Engineer: The target is a DUF4440 domain-containing protein from Bacillales incertae sedis: MNELANHLQTLEEALLTTEVRQSTERLRELLTDDFFEIGSSGRLLYQDWDQTTLQLDPIEAKLCEFTLHPLTEGHVLVTYHLVQPVLNRETRRSSIWIFVDGRWKMRFHQGTVVPPEAT

The starting binder is an antibody Fv: VH: QVQLQQSGPRLVRPSQTLSLTCAISGDSIKKKPREWSWIRQSPSRGLEWLGRTLVFEGVYNYYAVSVKSRITVNPDTSRNQFTLQLNSVTPEDTALYYCARESSKLFSDYFFDYWGQGTLVTVSS VL: QSALTQPASVSGSPGQSITISCTGTSSDPGVGESVSWYQQHPDKAPKVLLYDFTFRPSGVSSRFSGSKSGNTASLTISGLQAEDQADYHCSSDAPGGREVFGGGTKLTVL

Predicted structure:
Amino acid sequence: MNELANHLQTLEEALLTTEVRQSTERLRELLTDDFFEIGSSGRLLYQDWDQTTLQLDPIEAKLCEFTLHPLTEGHVLVTYHLVQPVLNRETRRSSIWIFVDGRWKMRFHQGTVVPPEAT
Amino acid sequence: QVQLQQSGPRLVRPSQTLSLTCAISGDSIKKKPREWSWIRQSPSRGLEWLGRTLVFEGVYNYYAVSVKSRITVNPDTSRNQFTLQLNSVTPEDTALYYCARESSKLFSDYFFDYWGQGTLVTVSS
Amino acid sequence: QSALTQPASVSGSPGQSITISCTGTSSDPGVGESVSWYQQHPDKAPKVLLYDFTFRPSGVSSRFSGSKSGNTASLTISGLQAEDQADYHCSSDAPGGREVFGGGTKLTVL
Repeated sequence: MNELANHLQTLEEALLTTEVRQSTERLRELLTDDFFEIGSSGRLLYQDWDQTTLQLDPIEAKLCEFTLHPLTEGHVLVTYHLVQPVLNRETRRSSIWIFVDGRWKMRFHQGTVVPPEAT
Repeated sequence: QVQLQQSGPRLVRPSQTLSLTCAISGDSIKKKPREWSWIRQSPSRGLEWLGRTLVFEGVYNYYAVSVKSRITVNPDTSRNQFTLQLNSVTPEDTALYYCARESSKLFSDYFFDYWGQGTLVTVSS
Repeated sequence: QSALTQPASVSGSPGQSITISCTGTSSDPGVGESVSWYQQHPDKAPKVLLYDFTFRPSGVSSRFSGSKSGNTASLTISGLQAEDQADYHCSSDAPGGREVFGGGTKLTVL
């Protein structure tokens, strides 16, 4: 059992929770200052850390097939399957996590929609 | 707070260029990768997205197919504003014009979170 | 418009639930990968109600909810109130980094 993989899966799952998504402090602990993602529309997404309140809505999703892919010391790629039943949508996700200032933070995230007929 | 303030002429003659300006306060067009759009509204076509500009390591513009040959959206980072130019207008371009900001949330996608007050532009002789 | 179809009007009585649909065409992919909903009262700019099909920005009532099924996105308003009388617009991403709006739906509260 890979302790780092379990830890990063826990952090990925925390980013889906209402508690974390509605806390700017918790989000800053989990994301790098220069974090960005590629959205399902193919557009680049950046978080605005200068706003007074960063509130995100809860996500009803199930994370499965979590796999850790080591890159180099303090840098890992994780991949997983995310199921969103309300949307009838499934995505394959990838994230790059880096170890900075004594903690793991997400540097990059991307989801790719899985067509319904392919699942 | 983020505010989008529109300005520009409200009457334009056919064949001329429609020009509108959207001034941004409470946000920066050059410091943050935001997407800035022009949208118009008419009784016959409803809301119609016209185009947007993105300033991020360069200027990127995207335009609706229906106006692609006539439209330019220009950022002006020194004045923190962006403009719409629509060439060769006809009465069919009469509409209520809005500027809008697009922003995103974590693990989701873009939406129009702030809109200007709207400018009714009439194209007639 | 070309890619998104909404009913022209819907009506309901106070306290009821109503649903407004936003459907892509059968000749193209359905609704895009991200659908947003906007409420517009007379003489006002549109205001976002939902984004990415189901998410509500801070300050939007939980009476507004969204869903997706196939090529149709839906906005549901529960516990209908008089102030819900407005126009409702869906939008979606479109090919080439573009965006489209539906034709709009006028909601009348009886």

Where do they meet?

Analyst: The binder's CDR-H3 loop reaches a hydrophobic patch around target L15, F35 and M106, while neighboring loops help cover the stretch from S40 to D50. Structures and binding outcomes alike are computed, with no measurement to confirm them. H: and L: mark the binder's heavy and light chains, target residues have no prefix, and numbering is sequential along each chain.

Engineer: With L:Y51R and L:T54Y, is the binder predicted to become less sticky?

Analyst: Yes, less sticky in the model, so the starting design stays. Framework L:R51 gains a salt bridge to D57, and L:Y54 rests against V86 and L87, where threonine only grazes L87. However, the pose shifts, and heavy-chain contacts with D50, L15 and L44 disappear, which may outweigh those gains.

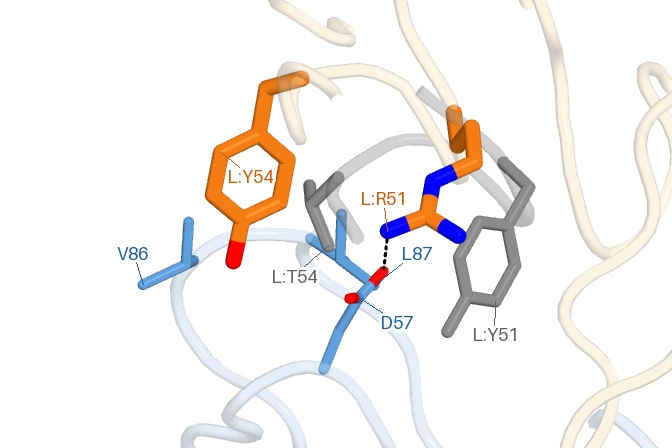
L:T54Y and L:Y51R near D57, V86 and L87, with old side chains gray, new ones orange and target residues blue. Throughout, dashed lines are the polar contacts of just the one model drawn; the text goes by what most predictions agree on, which may be fewer bonds.

Engineer: How would you classify H:P33A with L:E33I?

Analyst: Strongly affinity-enhancing, by prediction, making this the best design so far. H:A33 keeps proline's contact with Y46 and adds D48. L:I33 lies against S40 and S41, giving up glutamate's V113 contact and backbone hydrogen bonds to S40 and R89. A freer heavy-chain backbone or one less charge to bury could help, but neither change is isolated.

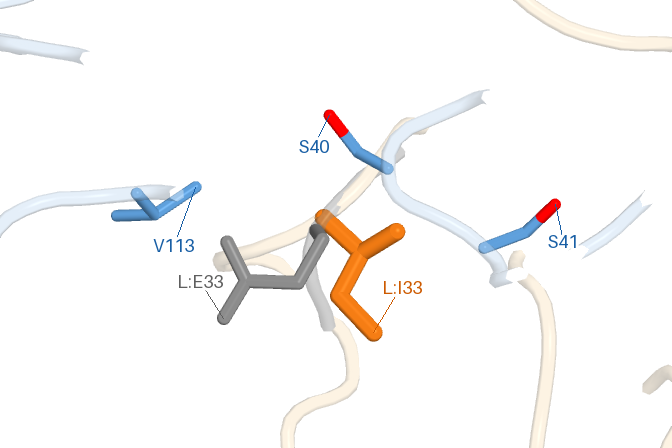
L:E33I beside S40, S41 and V113.

Engineer: How does H:E102Q with L:F55K compare with that design?

Analyst: It probably underperforms by a wide margin and is dropped. H:Q102 loses glutamate's salt bridge to R43. L:K55 keeps phenylalanine's contact with I59 but loses D57 and brings positive charge close to R21. Either change could be responsible.

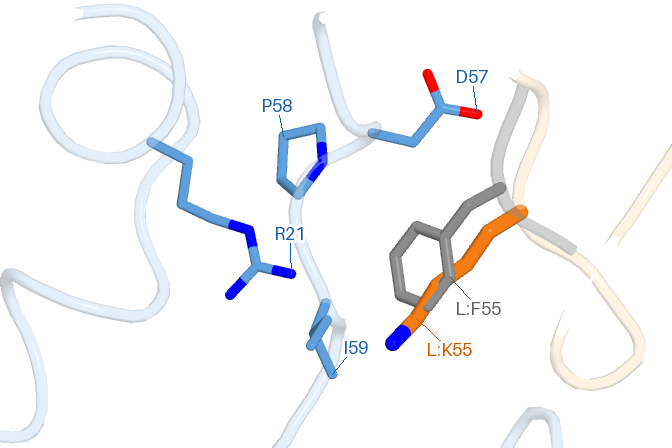
L:F55K among R21, D57, P58 and I59.

Engineer: Do H:F56R and L:G97L make the modelled binder less sticky?

Analyst: No, it is predicted to be stickier, and both carry forward. H:R56 leans on Y46 as phenylalanine does, while L:L97 reaches G42, where glycine has no steady contact. Elsewhere, H:K31 gains a salt bridge to D48. The added packing and charge pairing may both contribute.

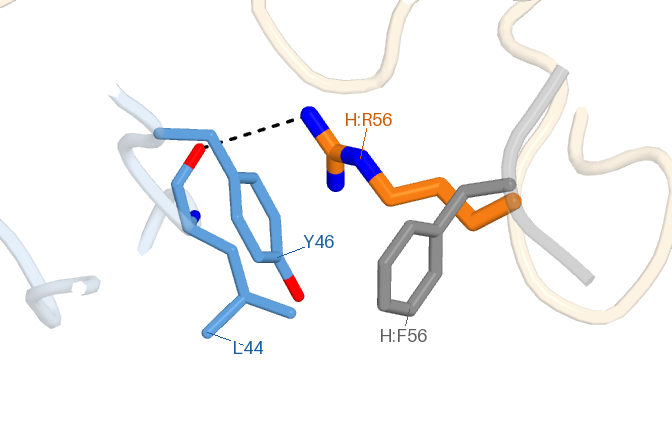
H:F56R beside L44 and Y46.

Engineer: What class does H:L106K with H:D109L fall into?

Analyst: Predicted affinity-reducing, so neither stays. H:L106 nestles against L31, F35 and L56. Lysine keeps only F35 of these, moving toward M106, H109 and Q47. H:L109 cannot make aspartate's hydrogen bond to S41. Putting a charge among hydrophobic residues is a plausible cost, though the candidate does not separate the two changes.

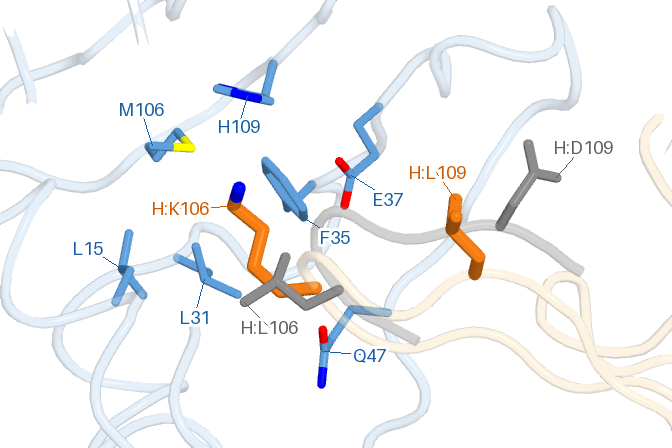
H:L106K and H:D109L with L31, F35, Q47, M106 and H109.

Engineer: Evaluate H:E102Q with L:L97N against the best design so far.

Analyst: It probably matches it and is not adopted. The salt bridge from H:E102 to R43 goes, and asparagine only brushes G42, where leucine fits snugly. That bridge seems dispensable here, which casts suspicion on L:F55K in the earlier pairing, although the surrounding design differs.

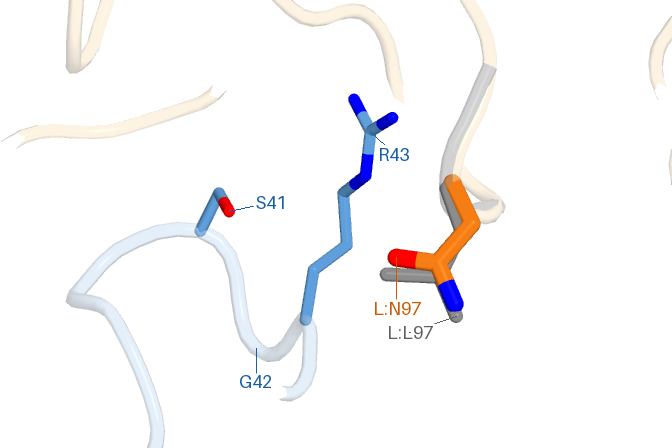
L:L97N near S41, G42 and R43.

Engineer: With L:V31L and L:L97F, is the binder expected to be less sticky?

Analyst: No, about equally sticky in the prediction, so neither is kept. Neither L:V31 nor L:L31 holds a steady target contact. L:F97 covers R43 as well as G42, but light-chain contacts with D57 and S41 lapse elsewhere, perhaps cancelling the benefit of a larger side chain.

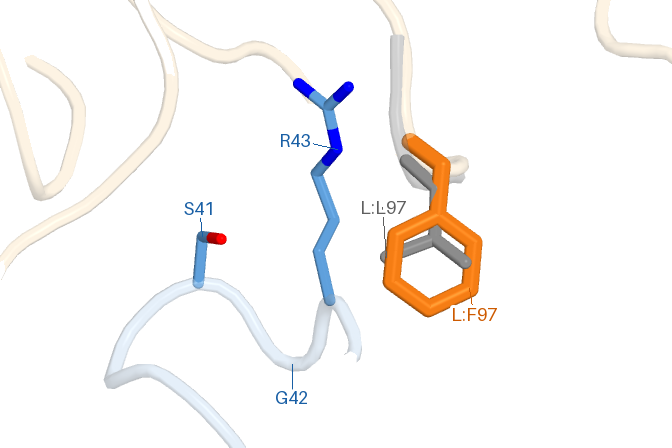
L:L97F beside S41, G42 and R43.

Engineer: How would you classify L:F55R alone?

Analyst: Neutral in the model, so phenylalanine stays. Arginine keeps the I59 contact and trades packing against D57 for a hydrogen bond to the P58 backbone. Positive charge is evidently tolerated here, so any penalty from lysine may depend on where its charge sits.

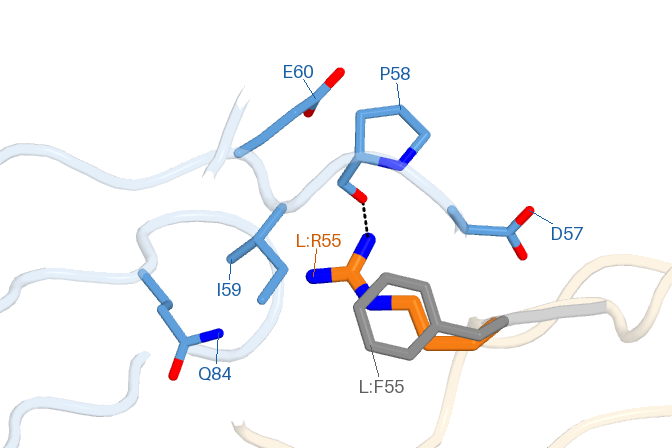
L:F55R with D57, P58, I59, E60 and Q84.

Engineer: How does H:K32P with H:D109G compare?

Analyst: It probably ties with the best design so far, which stands. H:P32 preserves lysine's contact with Y46. H:G109 gives up the S41 hydrogen bond, while H:S104 and H:K105 find new ones to the target backbone. The aspartate thus looks replaceable, suggesting that the earlier loss comes from H:L106K or from the leucine at H:109 itself.

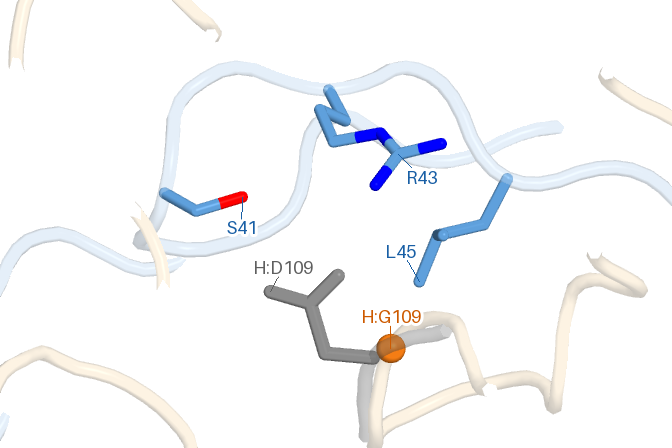
H:D109G near S41, R43 and L45.

Engineer: Does pairing L:F55R with L:L97I lower predicted stickiness?

Analyst: No, computed binding is about the same, and the pair is set aside. L:R55 again exchanges D57 packing for a bond to the P58 backbone. L:I97 rests on R43 instead of leucine's G42. Both look like trades of comparable contacts.

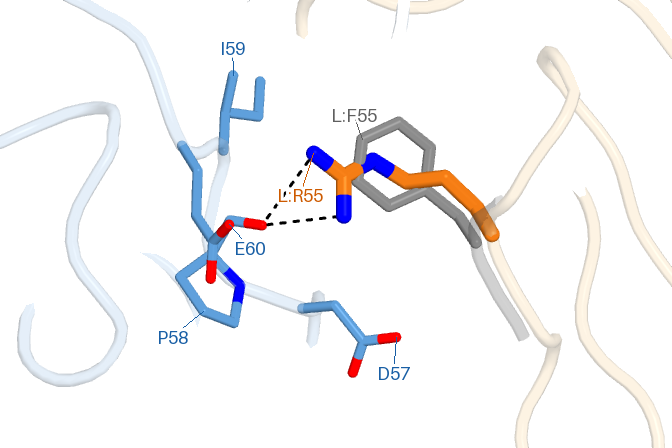
L:F55R beside D57, P58, I59 and E60.

Engineer: Classify H:S104R with H:F107S.

Analyst: Affinity-reducing, as modelled, and not retained. H:R104 improves on serine's glancing contacts with a salt bridge to E37, packing against L45 and a hydrogen bond to the Y46 backbone. But H:S107 loses the ring's contacts with L15, F35, M106 and H109, along with a backbone hydrogen bond to E37. Vacating that hydrophobic patch likely costs more than arginine recovers, though contacts with D48 also go.

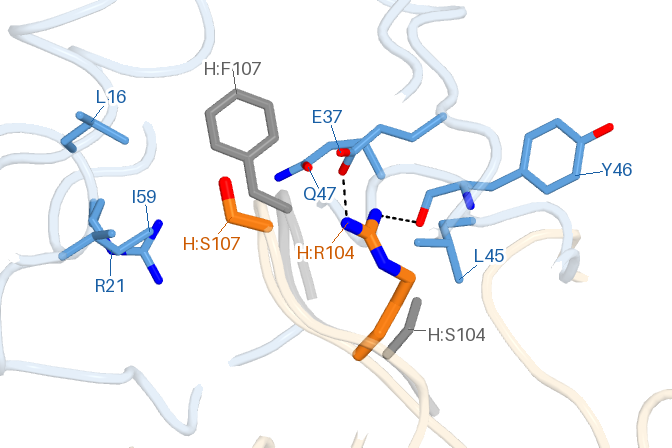
H:F107S and H:S104R with L16, R21, E37, L45, Y46 and I59.

Engineer: How does H:Y110V fare against the best design so far?

Analyst: It probably comes out level, so tyrosine remains. Valine still meets R43 but loses L45 and the hydrogen bond to the L44 backbone. Neighbors may compensate, since H:S104 takes up L45, H:D109 bonds to the S41 backbone and L:L97 reaches R43.

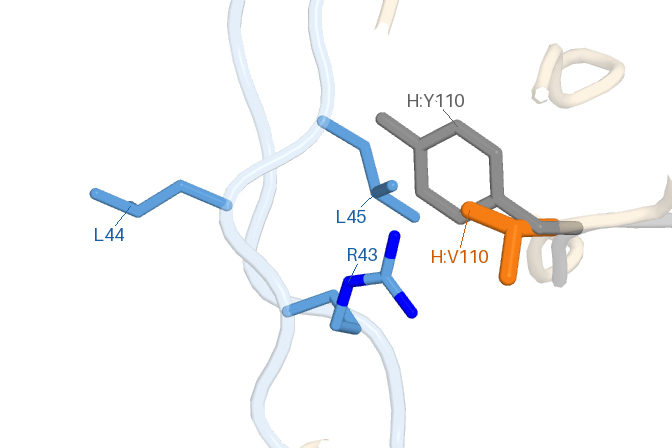
H:Y110V beside R43, L44 and L45.

Engineer: Is H:S108R predicted to make the binder less sticky?

Analyst: No, expected stickiness hardly moves, and the change is left out. Serine just skims L45, whereas arginine lies against I59 with its charge near R21 and R89. Extra packing and repulsion may offset each other.

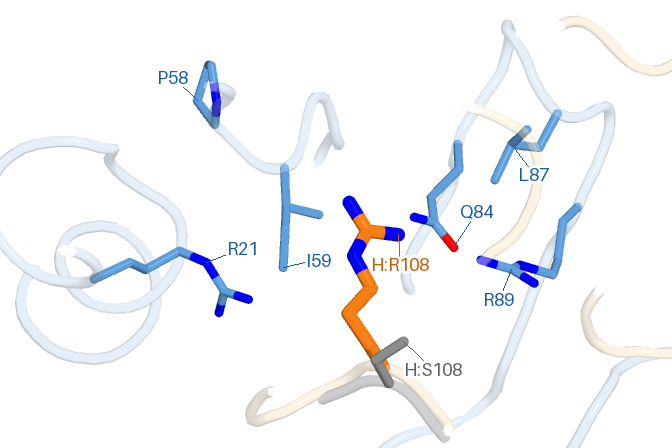
H:S108R among R21, I59, L87 and R89.

Engineer: And which class is H:S108V?

Analyst: Predicted affinity-enhancing, and it becomes the best design so far. Valine extends serine's faint contact with L45 to R21, Q55 and I59, but these light touches hardly explain the gain. Elsewhere, H:R101 bonds to T52 and H:K105 meets T53, while some D48 contacts fade. A branched side chain may favor a different loop shape.

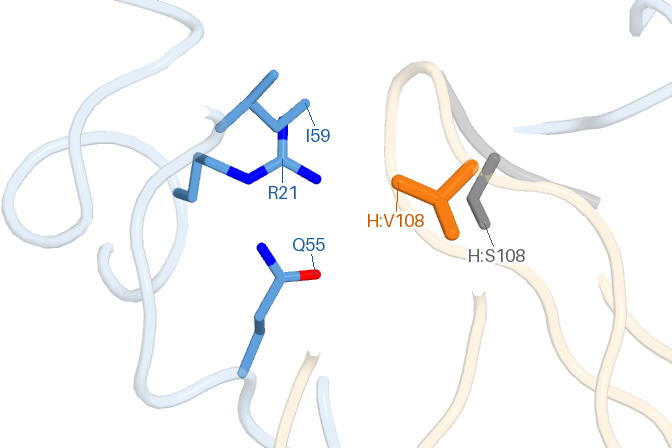
H:S108V near R21, Q55 and I59.

Engineer: Evaluate L:P57D against that design.

Analyst: It probably performs about the same, so proline stays. Proline only grazes T53, L54 and L56, and aspartate finds no lasting partner. The heavy chain loses hydrogen bonds to T52 and T53 but regains contacts with D48, apparently an even exchange.

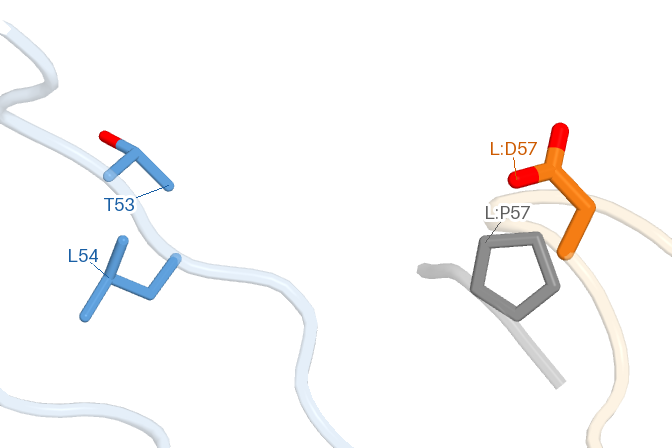
L:P57D near T53 and L54.

Engineer: With L:L97P and L:E99F, does the modelled binder become less sticky?

Analyst: No, it is predicted to be about as sticky, and neither carries forward. Leucine's packing against G42 and glutamate's salt bridge to R43 both go, with the replacements only brushing R43. New contacts elsewhere with E37, S40 and R89 may make up the difference.

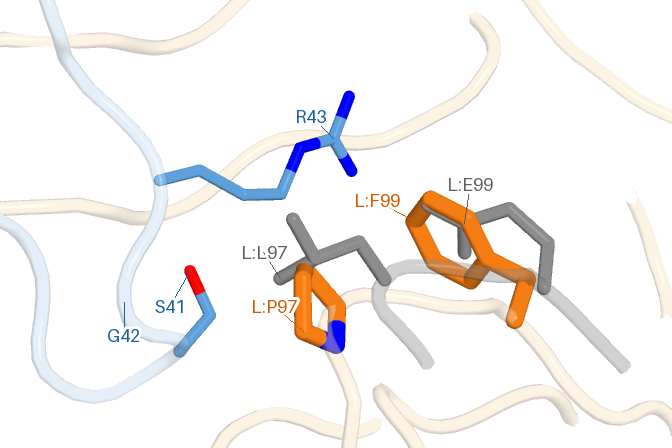
L:L97P and L:E99F beside S41, G42 and R43.

Engineer: Which candidate is best overall?

Analyst: The one carrying H:P33A, H:F56R, H:S108V, L:E33I and L:G97L, which is predicted to bind far better than the start, with a confidently modelled interface: VH: QVQLQQSGPRLVRPSQTLSLTCAISGDSIKKKAREWSWIRQSPSRGLEWLGRTLVREGVYNYYAVSVKSRITVNPDTSRNQFTLQLNSVTPEDTALYYCARESSKLFVDYFFDYWGQGTLVTVSS VL: QSALTQPASVSGSPGQSITISCTGTSSDPGVGISVSWYQQHPDKAPKVLLYDFTFRPSGVSSRFSGSKSGNTASLTISGLQAEDQADYHCSSDAPGLREVFGGGTKLTVL

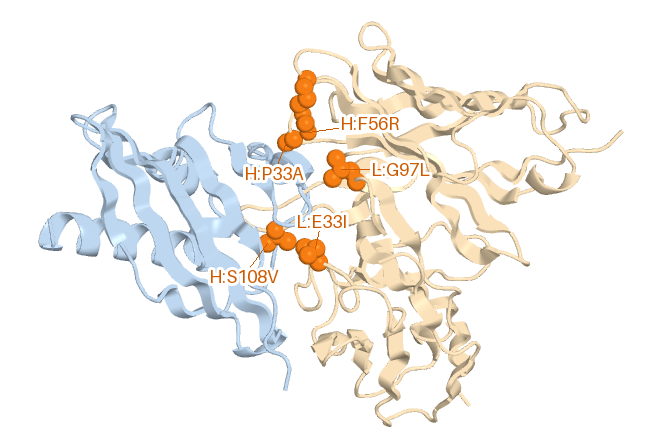
The whole final complex, with the target pale blue, the binder pale orange and side chains that differ from the start as orange spheres.

Engineer: What does this target want from a binder?

Analyst: The predictions favor a hydrophobic tip on CDR-H3, with H:L106 against L15, L31 and F35, and aromatic H:F107 against L15, L16, I59, M106 and H109. Next to them, at H:108, they prefer compact valine to serine or arginine. They also favor H:A33 by Y46 together with nonpolar L:I33 by S40, and H:R56 on Y46 together with L:L97 by G42, though each is supported only as a pair.

Around that core, modelled charges are largely complementary: H:E35, H:E102 and L:E99 face R43, H:K31 and H:R34 face the acidic D48 and D50 region, and L:D52 faces R89. Not every contact seems essential, since candidates lacking H:E102, L:E99, H:D109 or H:Y110 can hold level, and L:97 accepts varied side chains.

The predictions argue against candidates that put charged or small polar residues at H:106 or H:107, against combining H:E102Q with L:F55K, and against gaining peripheral contacts at the price of a shifted pose, as with L:Y51R and L:T54Y.